# Mutating a minibinder against a D-alanyl-D-alanine dipeptidase

An exposed strand edge offers backbone hydrogen bonds, while a greasy helix face offers nonpolar surface to bury. A binder spanning both has to reconcile the two, and cope with the charged residues around them. This was the problem posed by a site on a D-alanyl-D-alanine dipeptidase from Flavobacteriaceae. All structures and effects described here are a model's predictions, plausible but untested by experiment.

Target sequence: MNFKYLYLVLLSSVVSFAQLPEGFVYVKEVIPDLHVELRYNTNYNFVGQPVDGYNSNRLILTKQAAEALRLVQEELEDENLCLKVYDGYRPQQGVNHFMRWARDLNDTVNKTIFYPKIKKRTLFKAGYIATKSGIVEVVL

Starting minibinder, 77 residues: MPEIEVVEDEDGDLPDDFPEIDDFDDYVEIEVISSDNDEPLDPGPQGLSHVERDDVEYVAIRLKVNGIYRLYFVEIE

This is the structural model for those sequences.
């Protein structure tokens, strides 16, 4: 009896393909040598756990944003600089997770690592989150 | 070559008309690094957004390089 239902489940999952929304690309297909460090599918982030909706370690952006980054990377390489990207497209589940985390002011498990000198309530001002999630700029 | 315009804050102060990067559709956490230098840069808002100037659409990319903000405008065709 159990084997018949197992076959139905397996058949439904075989046709499932991961597809990007229209107008989006995997950035490594546009910029194969881009430095990428995605942290939101790991414990090593300001939340302290994998963020909802970050189901892979692949960087996603719009086609236009990816192409713009490619051109900027080329300009920076002429100066012996390059880009390192920590996050791009944020799934809606991830945005919802960040907002839940932000409202829970007692949840500060990774404060000493990611925002040691900043009060949690000020992290979601424009620019602070990107800076305090461990982004460090290195220049020649 | 695609068109790139670069605006720099040469005096260490941001111009009053320096675009804010608050576009949530294309939020990007980025930094500039060097292959030969581990000197850190000052933290600050960096990322990209889609913007429109004079009826032309751009991807605007804001970076902090050696303590100076750069804003790249890359025209969308």
């Amino acid at each position: 009896m159990n084997f018949k239902y197992l076959y139905l489940v397996l058949l439904s999952s075989v046709v499932s393909f991961a597809q990007l929304p229209e107008g989006f690309v995997y950035v490594k297909e546009v910029i194969p040598d881009l430095h990428v460090e995605l942290r939101y599918n790991t414990n090593y982030n300001f939340v302290g756990q994998p963020v909802d909706g970050y189901n892979s370690n692949r960087l996603i952006l719009t086609k236009q944003a990816a192409e713009a980054l490619r051109l900027v990377q080329e300009e920076l390489e002429d100066e012996n600089l390059c880009l390192k990207v920590y996050d791009g497209y944020r799934p809606q589940q991830g945005v919802n997770h960040f907002m839940r985390w932000a409202r829970d002011l007692n949840d500060t498990v990774n404060k000493t690592i990611f925002y040691p000198k900043i009060k949690k309530r000020t992290l979601f001002k424009a620019g602070y989150i990107a800076t305090k999630s461990g982004i460090v700029e290195v220049v020649l | 070559m695609p068109e790139i315009e670069v605006v720099e804050d040469e005096d260490g102060d941001l111009p009053d008309d320096f675009p804010e990067i608050d576009d949530f559709d294309d939020y990007v956490e980025i930094e500039v690094i060097s292959s030969d230098n581990d000197e850190p840069l000052d933290p600050g808002p960096q990322g990209l957004s889609h913007v429109e100037r004079d009826d032309v659409e751009y991807v605007a990319i804001r970076l902090k390089v050696n303590g100076i903000y750069r804003l790249y405008f890359v025209e969308i065709e």

Binder residues 29 to 33 initially ran alongside target residues 82 to 87, pairing backbone to backbone. Binder Val59, Ile61, Tyr72 and Val74 rested on the target helix bearing Ala68 and Val72. Each design was made from the best one so far, called the template, and compared with it. Mutations are always in the binder.

Design 1. Mutating proline 2 to lysine left predicted affinity about the same. Neither side chain held a steady contact with the target, which probably explains the indifference. The starting design remained the template.

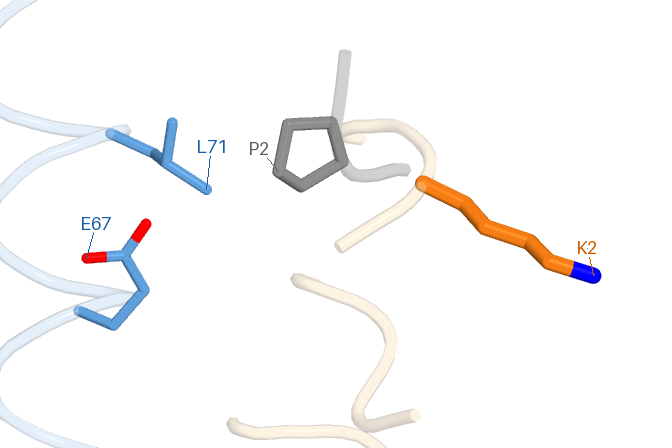
Proline 2 to lysine near target Glu67 and Leu71, with the old side chain gray, the new one orange and target residues blue. Here and below, any dashes link polar atoms that lie close in one sampled model; the text counts only contacts that most of the models share.

Design 2. Glutamate 31 became glutamine and aspartate 38 became glutamate, with a neutral predicted effect. Gln31 kept the backbone pairing with target Lys84, along with the hydrogen bond and packing to target Tyr86, so these did not appear to need a charge. Glu38 reached target His35 without evident benefit. Neither mutation was kept.

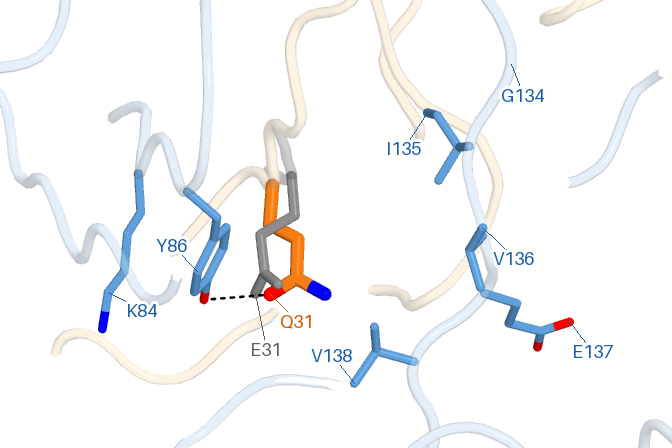
Glutamate 31 to glutamine, with target Lys84, Tyr86 and residues 134 to 138.

Design 3. With isoleucine 30 changed to glutamate, the binder was less likely to bind, by the model. Ile30 had lain against target Val85, whereas Glu30 met target Lys117 in a different binding arrangement. Burying a carboxylate against a nonpolar strand is costly, which may have displaced the binder. Isoleucine stayed.

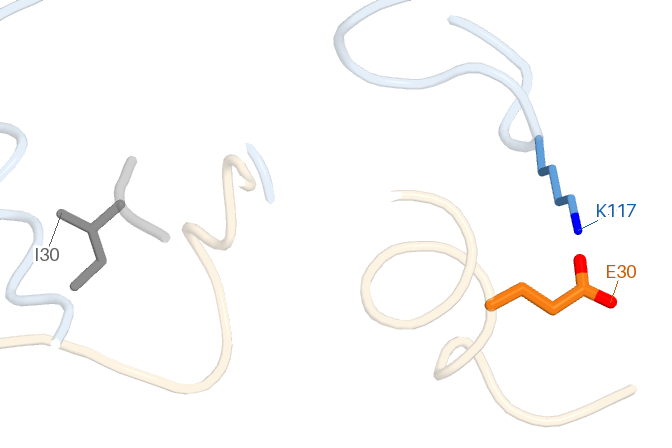
Isoleucine 30 to glutamate, with target Lys117 and the old binder overlaid on the new pose.

Design 4. Proline 45 to phenylalanine made no real difference to predicted affinity. The proline had only grazed target Gly127, and the aromatic ring found no lasting partner as the binder shifted. The template was unchanged.

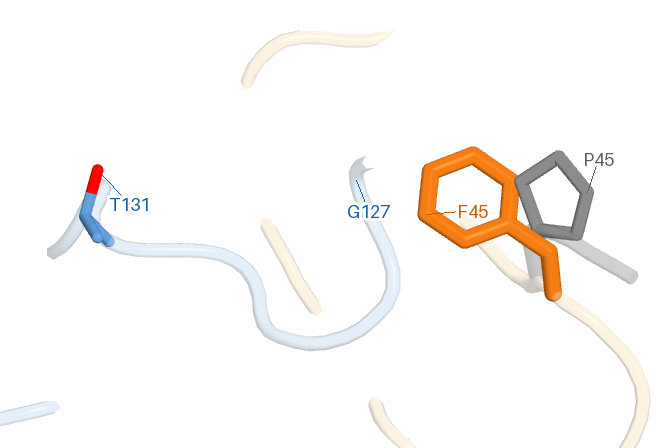
Proline 45 to phenylalanine, with target Gly127 and Thr131.

Design 5. Glutamate 29 to glutamine, together with histidine 50 to threonine, raised predicted affinity. Glu29 had hydrogen-bonded to target Tyr40, but its negative charge lay close to target Asp87. Neutral Gln29 kept backbone pairing and packing with target Tyr86 while giving up Tyr40 and Asp87. Position 50 traded light contact with target Thr62 and Gln64 for light contact with Val136, and the binder shifted. Relief of charge repulsion was a plausible cause, although neither mutation was tested alone. This became the template.

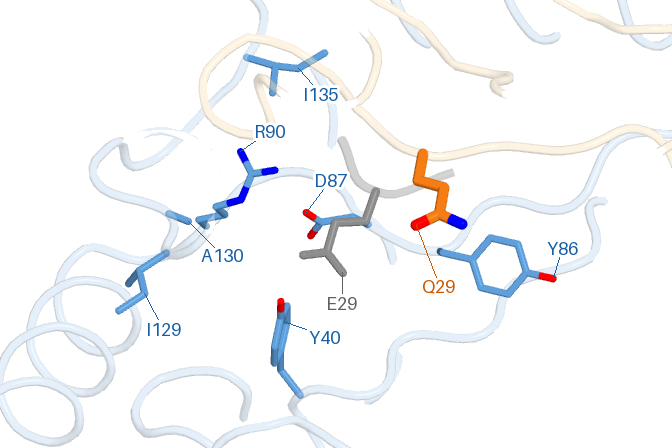
Glutamate 29 to glutamine, with surrounding target residues including Tyr40, Tyr86, Asp87 and Arg90.

Design 6. After aspartate 25 was changed to glutamine, the binder was about as likely to bind, by the model. Asp25 had hydrogen-bonded to target Thr131 and leaned on Lys132, while Gln25 merely brushed target Ser133. Those loop contacts seemed dispensable, though a new contact between binder Val28 and target Gly88 may have compensated. The mutation was not kept.

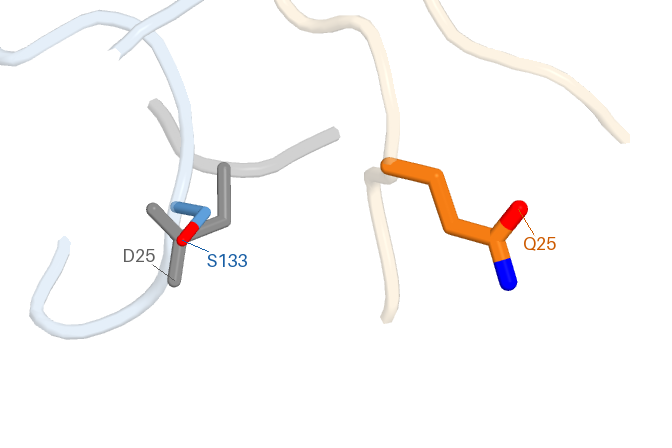
Aspartate 25 to glutamine, with target Ser133 and the old binder overlaid on the new pose.

Design 7. The predicted effect of arginine 70 to lysine was negligible. The salt bridge to target Glu79 disappeared, and lysine formed nothing steady in its place. The ion pair probably contributed little, as is common where water competes for the charges. The template kept arginine.

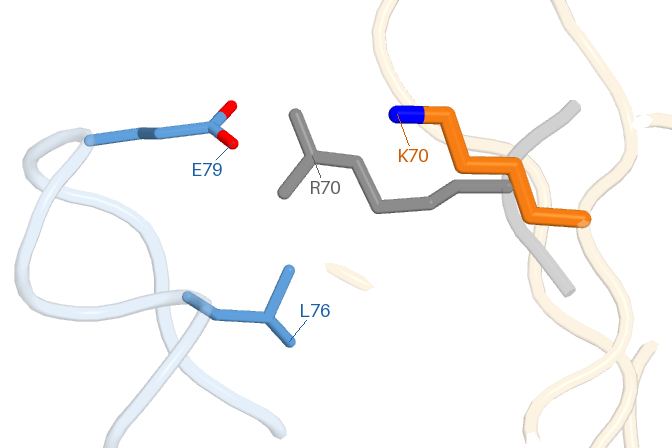
Arginine 70 to lysine, with target Leu76 and Glu79.

Design 8. Leucine 63 to tryptophan left predicted affinity essentially level. Leu63 had touched target Leu76 and Leu83; the larger ring settled on target Val72 instead, while binder Val32 picked up Leu76. One set of nonpolar contacts had apparently replaced another, and the template stood.

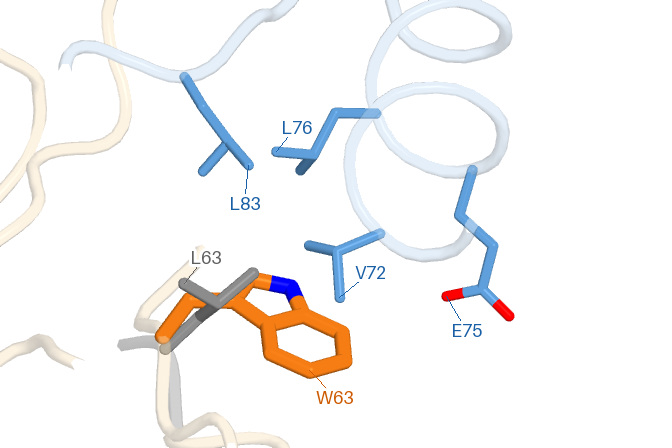
Leucine 63 to tryptophan, with target Val72, Glu75, Leu76 and Leu83.

Design 9. Serine 35 to leucine had a positive predicted effect. Both residues paired with the backbone of target Asn80. Leucine gave up serine's hydrogen bond to the target Leu81 backbone but packed against Leu81 and Cys82, plausibly burying more nonpolar surface at the end of the paired strands. As the binder shifted, its Gln29 also gained a hydrogen bond to the backbone of target Asp87, and its Val28 met target Tyr86. This design became the template.

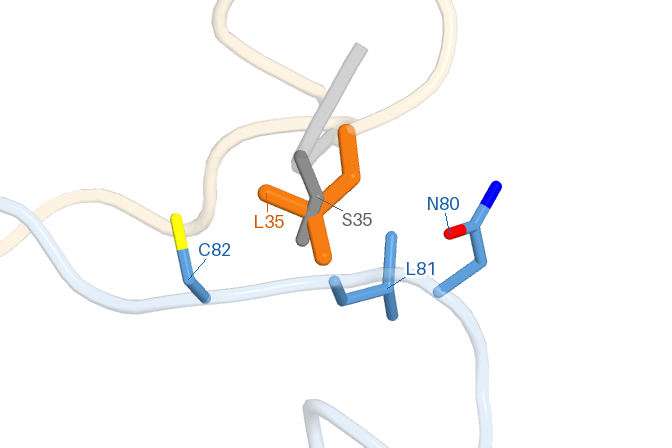
Serine 35 to leucine, with target Asn80, Leu81 and Cys82.

Design 10. Serine 34 to phenylalanine and leucine 35 to arginine together lowered predicted affinity. Arg35 formed salt bridges with target Asp33 and Glu77 but left target Leu81, which Phe34 now covered. The binder moved, and its Gln29 lost the hydrogen bond to target Asp87. The new ion pairs apparently did not repay the disturbance, and both mutations were dropped.

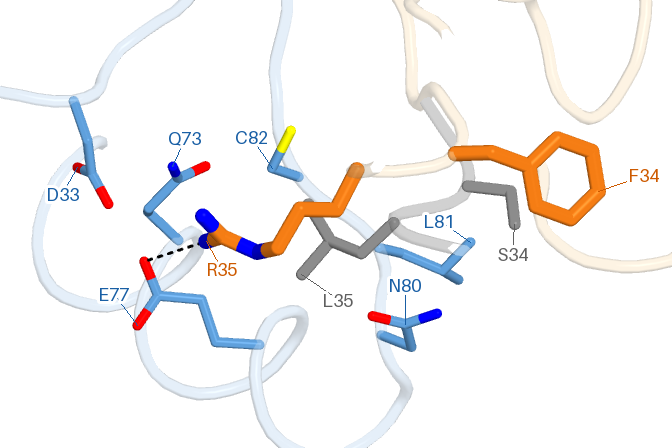
Leucine 35 to arginine and serine 34 to phenylalanine, with target residues including Asp33, Glu77 and Leu81.

Design 11. Changing valine 32 to tyrosine and leucine 35 to threonine made the binder far less likely to bind, by the model. Both original residues had gripped target Leu81. Neither replacement kept a steady contact, and the binder sat in a different orientation. Tyrosine may have been too bulky or threonine too small, but the pair could not be separated. The template was retained.

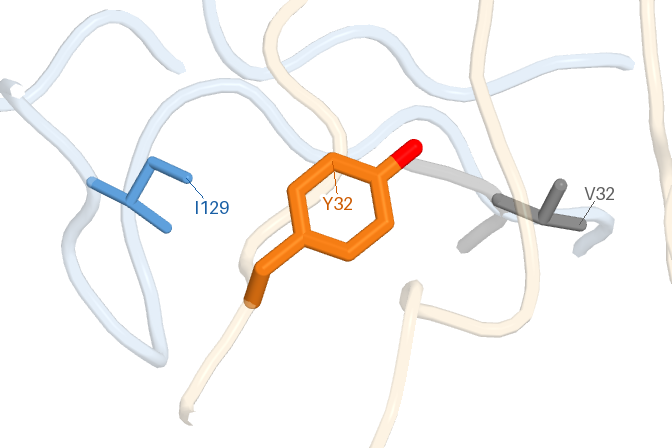
Valine 32 to tyrosine, with target Ile129 and the old binder overlaid on the new pose.

Design 12. For serine 34 to threonine with leucine 35 to isoleucine, the predicted effect was negative. Thr34 remained peripheral, and Ile35 kept leucine's partners and added target Glu77, so the local contacts did not explain the result. Farther away, the shifted binder lost contacts from its Ile4, Val28 and Gln29. Neither mutation was carried forward.

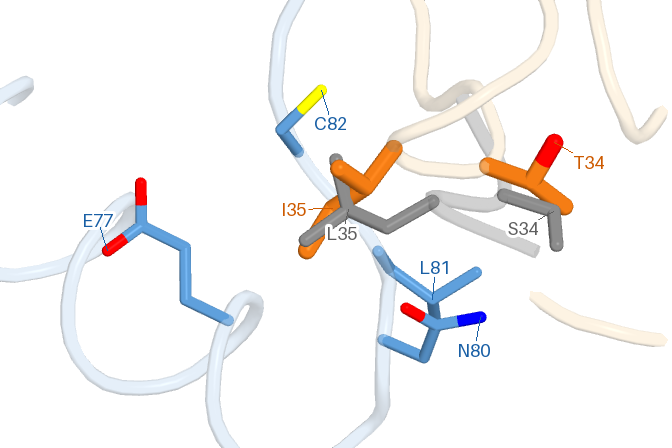
Leucine 35 to isoleucine and serine 34 to threonine, with target Glu77, Asn80, Leu81 and Cys82.

Design 13. Predicted affinity was much lower when isoleucine 30 became tryptophan. The ring still touched target Leu83 and Val85 and also reached Leu69, but the binder shifted, losing the Gln29 hydrogen bond to target Asp87 and the Leu48 contact with target Val136. Taken with the glutamate result, this suggested a nonpolar space of limited size. Isoleucine stayed.

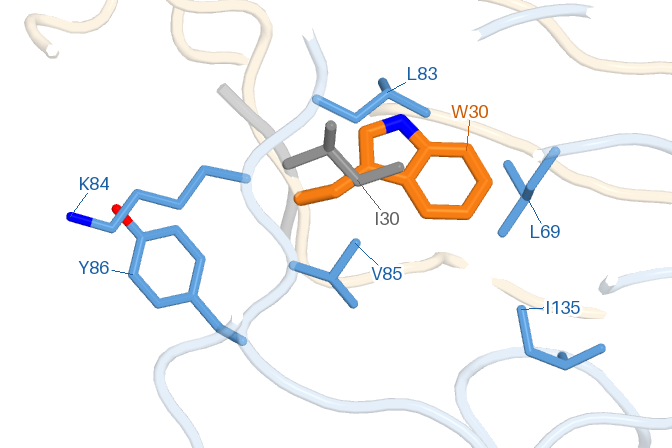
Isoleucine 30 to tryptophan, with target residues including Leu69, Leu83 and Val85.

Design 14. Glutamine 29 to asparagine, paired with leucine 35 to tyrosine, left the binder less likely to bind, by the model. Asn29, one carbon shorter, kept backbone pairing with target Tyr86 but no longer reached Asp87 or Val138. Tyr35 lay against target Glu77 and Asn80, abandoning Leu81 and Cys82. Either loss could have been responsible, and the template did not change.

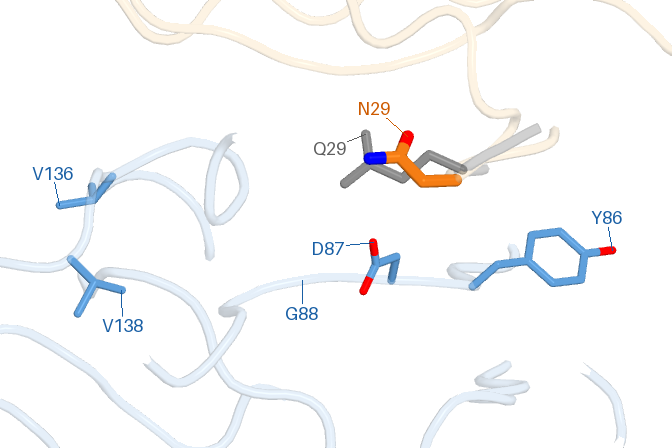
Glutamine 29 to asparagine, with target Tyr86, Asp87, Gly88, Val136 and Val138.

Design 15. Leucine 63 to glutamine and isoleucine 76 to leucine had a strongly negative predicted effect. Leu76 of the binder still rested on target Gln64, but Gln63 only skimmed target Val72, Leu76 and Leu83. Since tryptophan had been tolerated at 63, a polar amide in this greasy patch was the likelier cause, though it was not isolated. Both mutations were discarded.

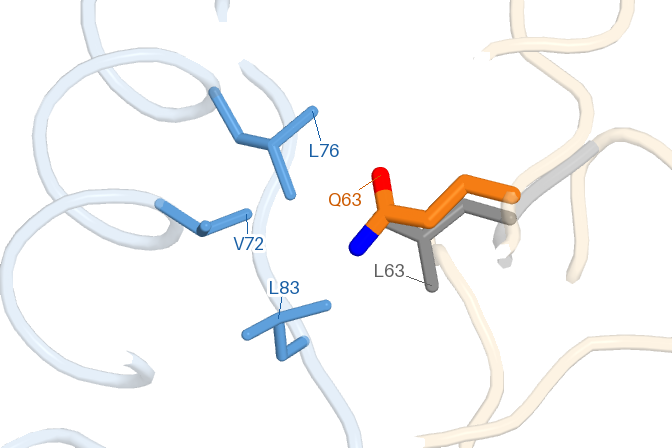
Leucine 63 to glutamine, with target Val72, Leu76 and Leu83.

Design 16. With glutamine 29 changed to aspartate and leucine 41 to valine, predicted affinity was lower. Asp29 held on to target Tyr86 but lost Asp87 and Val138, and it returned a negative charge to this acidic neighborhood. The shorter Val41 scarcely reached target Leu81, which leucine had covered. Both may have contributed, and neither was kept.

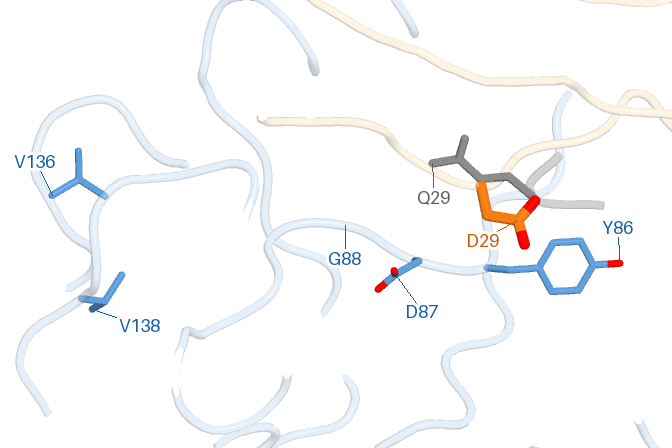
Glutamine 29 to aspartate, with target Tyr86, Asp87, Gly88, Val136 and Val138.

Design 9 was the best overall, carrying glutamate 29 to glutamine, serine 35 to leucine and histidine 50 to threonine. Its predicted affinity was much higher than that of the starting design, and the model was confident in its interface.

Final sequence: MPEIEVVEDEDGDLPDDFPEIDDFDDYVQIEVISLDNDEPLDPGPQGLSTVERDDVEYVAIRLKVNGIYRLYFVEIE

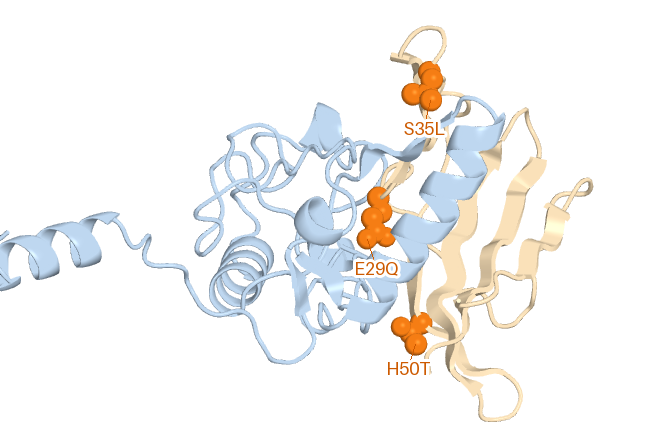
The final complex, with the target pale blue, the binder pale orange and the side chains that differ from the start as orange spheres.

For this target, the predictions favored backbone pairing from binder positions 29, 31, 33 and 35 to target Tyr86, Lys84, Cys82 and Asn80, supported by well-fitted nonpolar side chains. These were isoleucine at 30 against target Leu83 and Val85, a hydrophobic residue at 63, and Val32, Leu35 and Leu41 around target Leu81. Binder Val59, Ile61, Tyr72 and Val74 covered the target helix, though they were never varied. At 29, the best designs had glutamine, uncharged and long enough to reach target Asp87 and Val138.

The predictions argued against charge or great bulk at 30. Less certainly, because those mutations came in pairs, they disfavored acidic or shorter residues at 29, a polar residue at 63, and disturbing the cluster around target Leu81. Salt bridges at the rim and mutations at loosely engaged loop positions offered little predicted gain.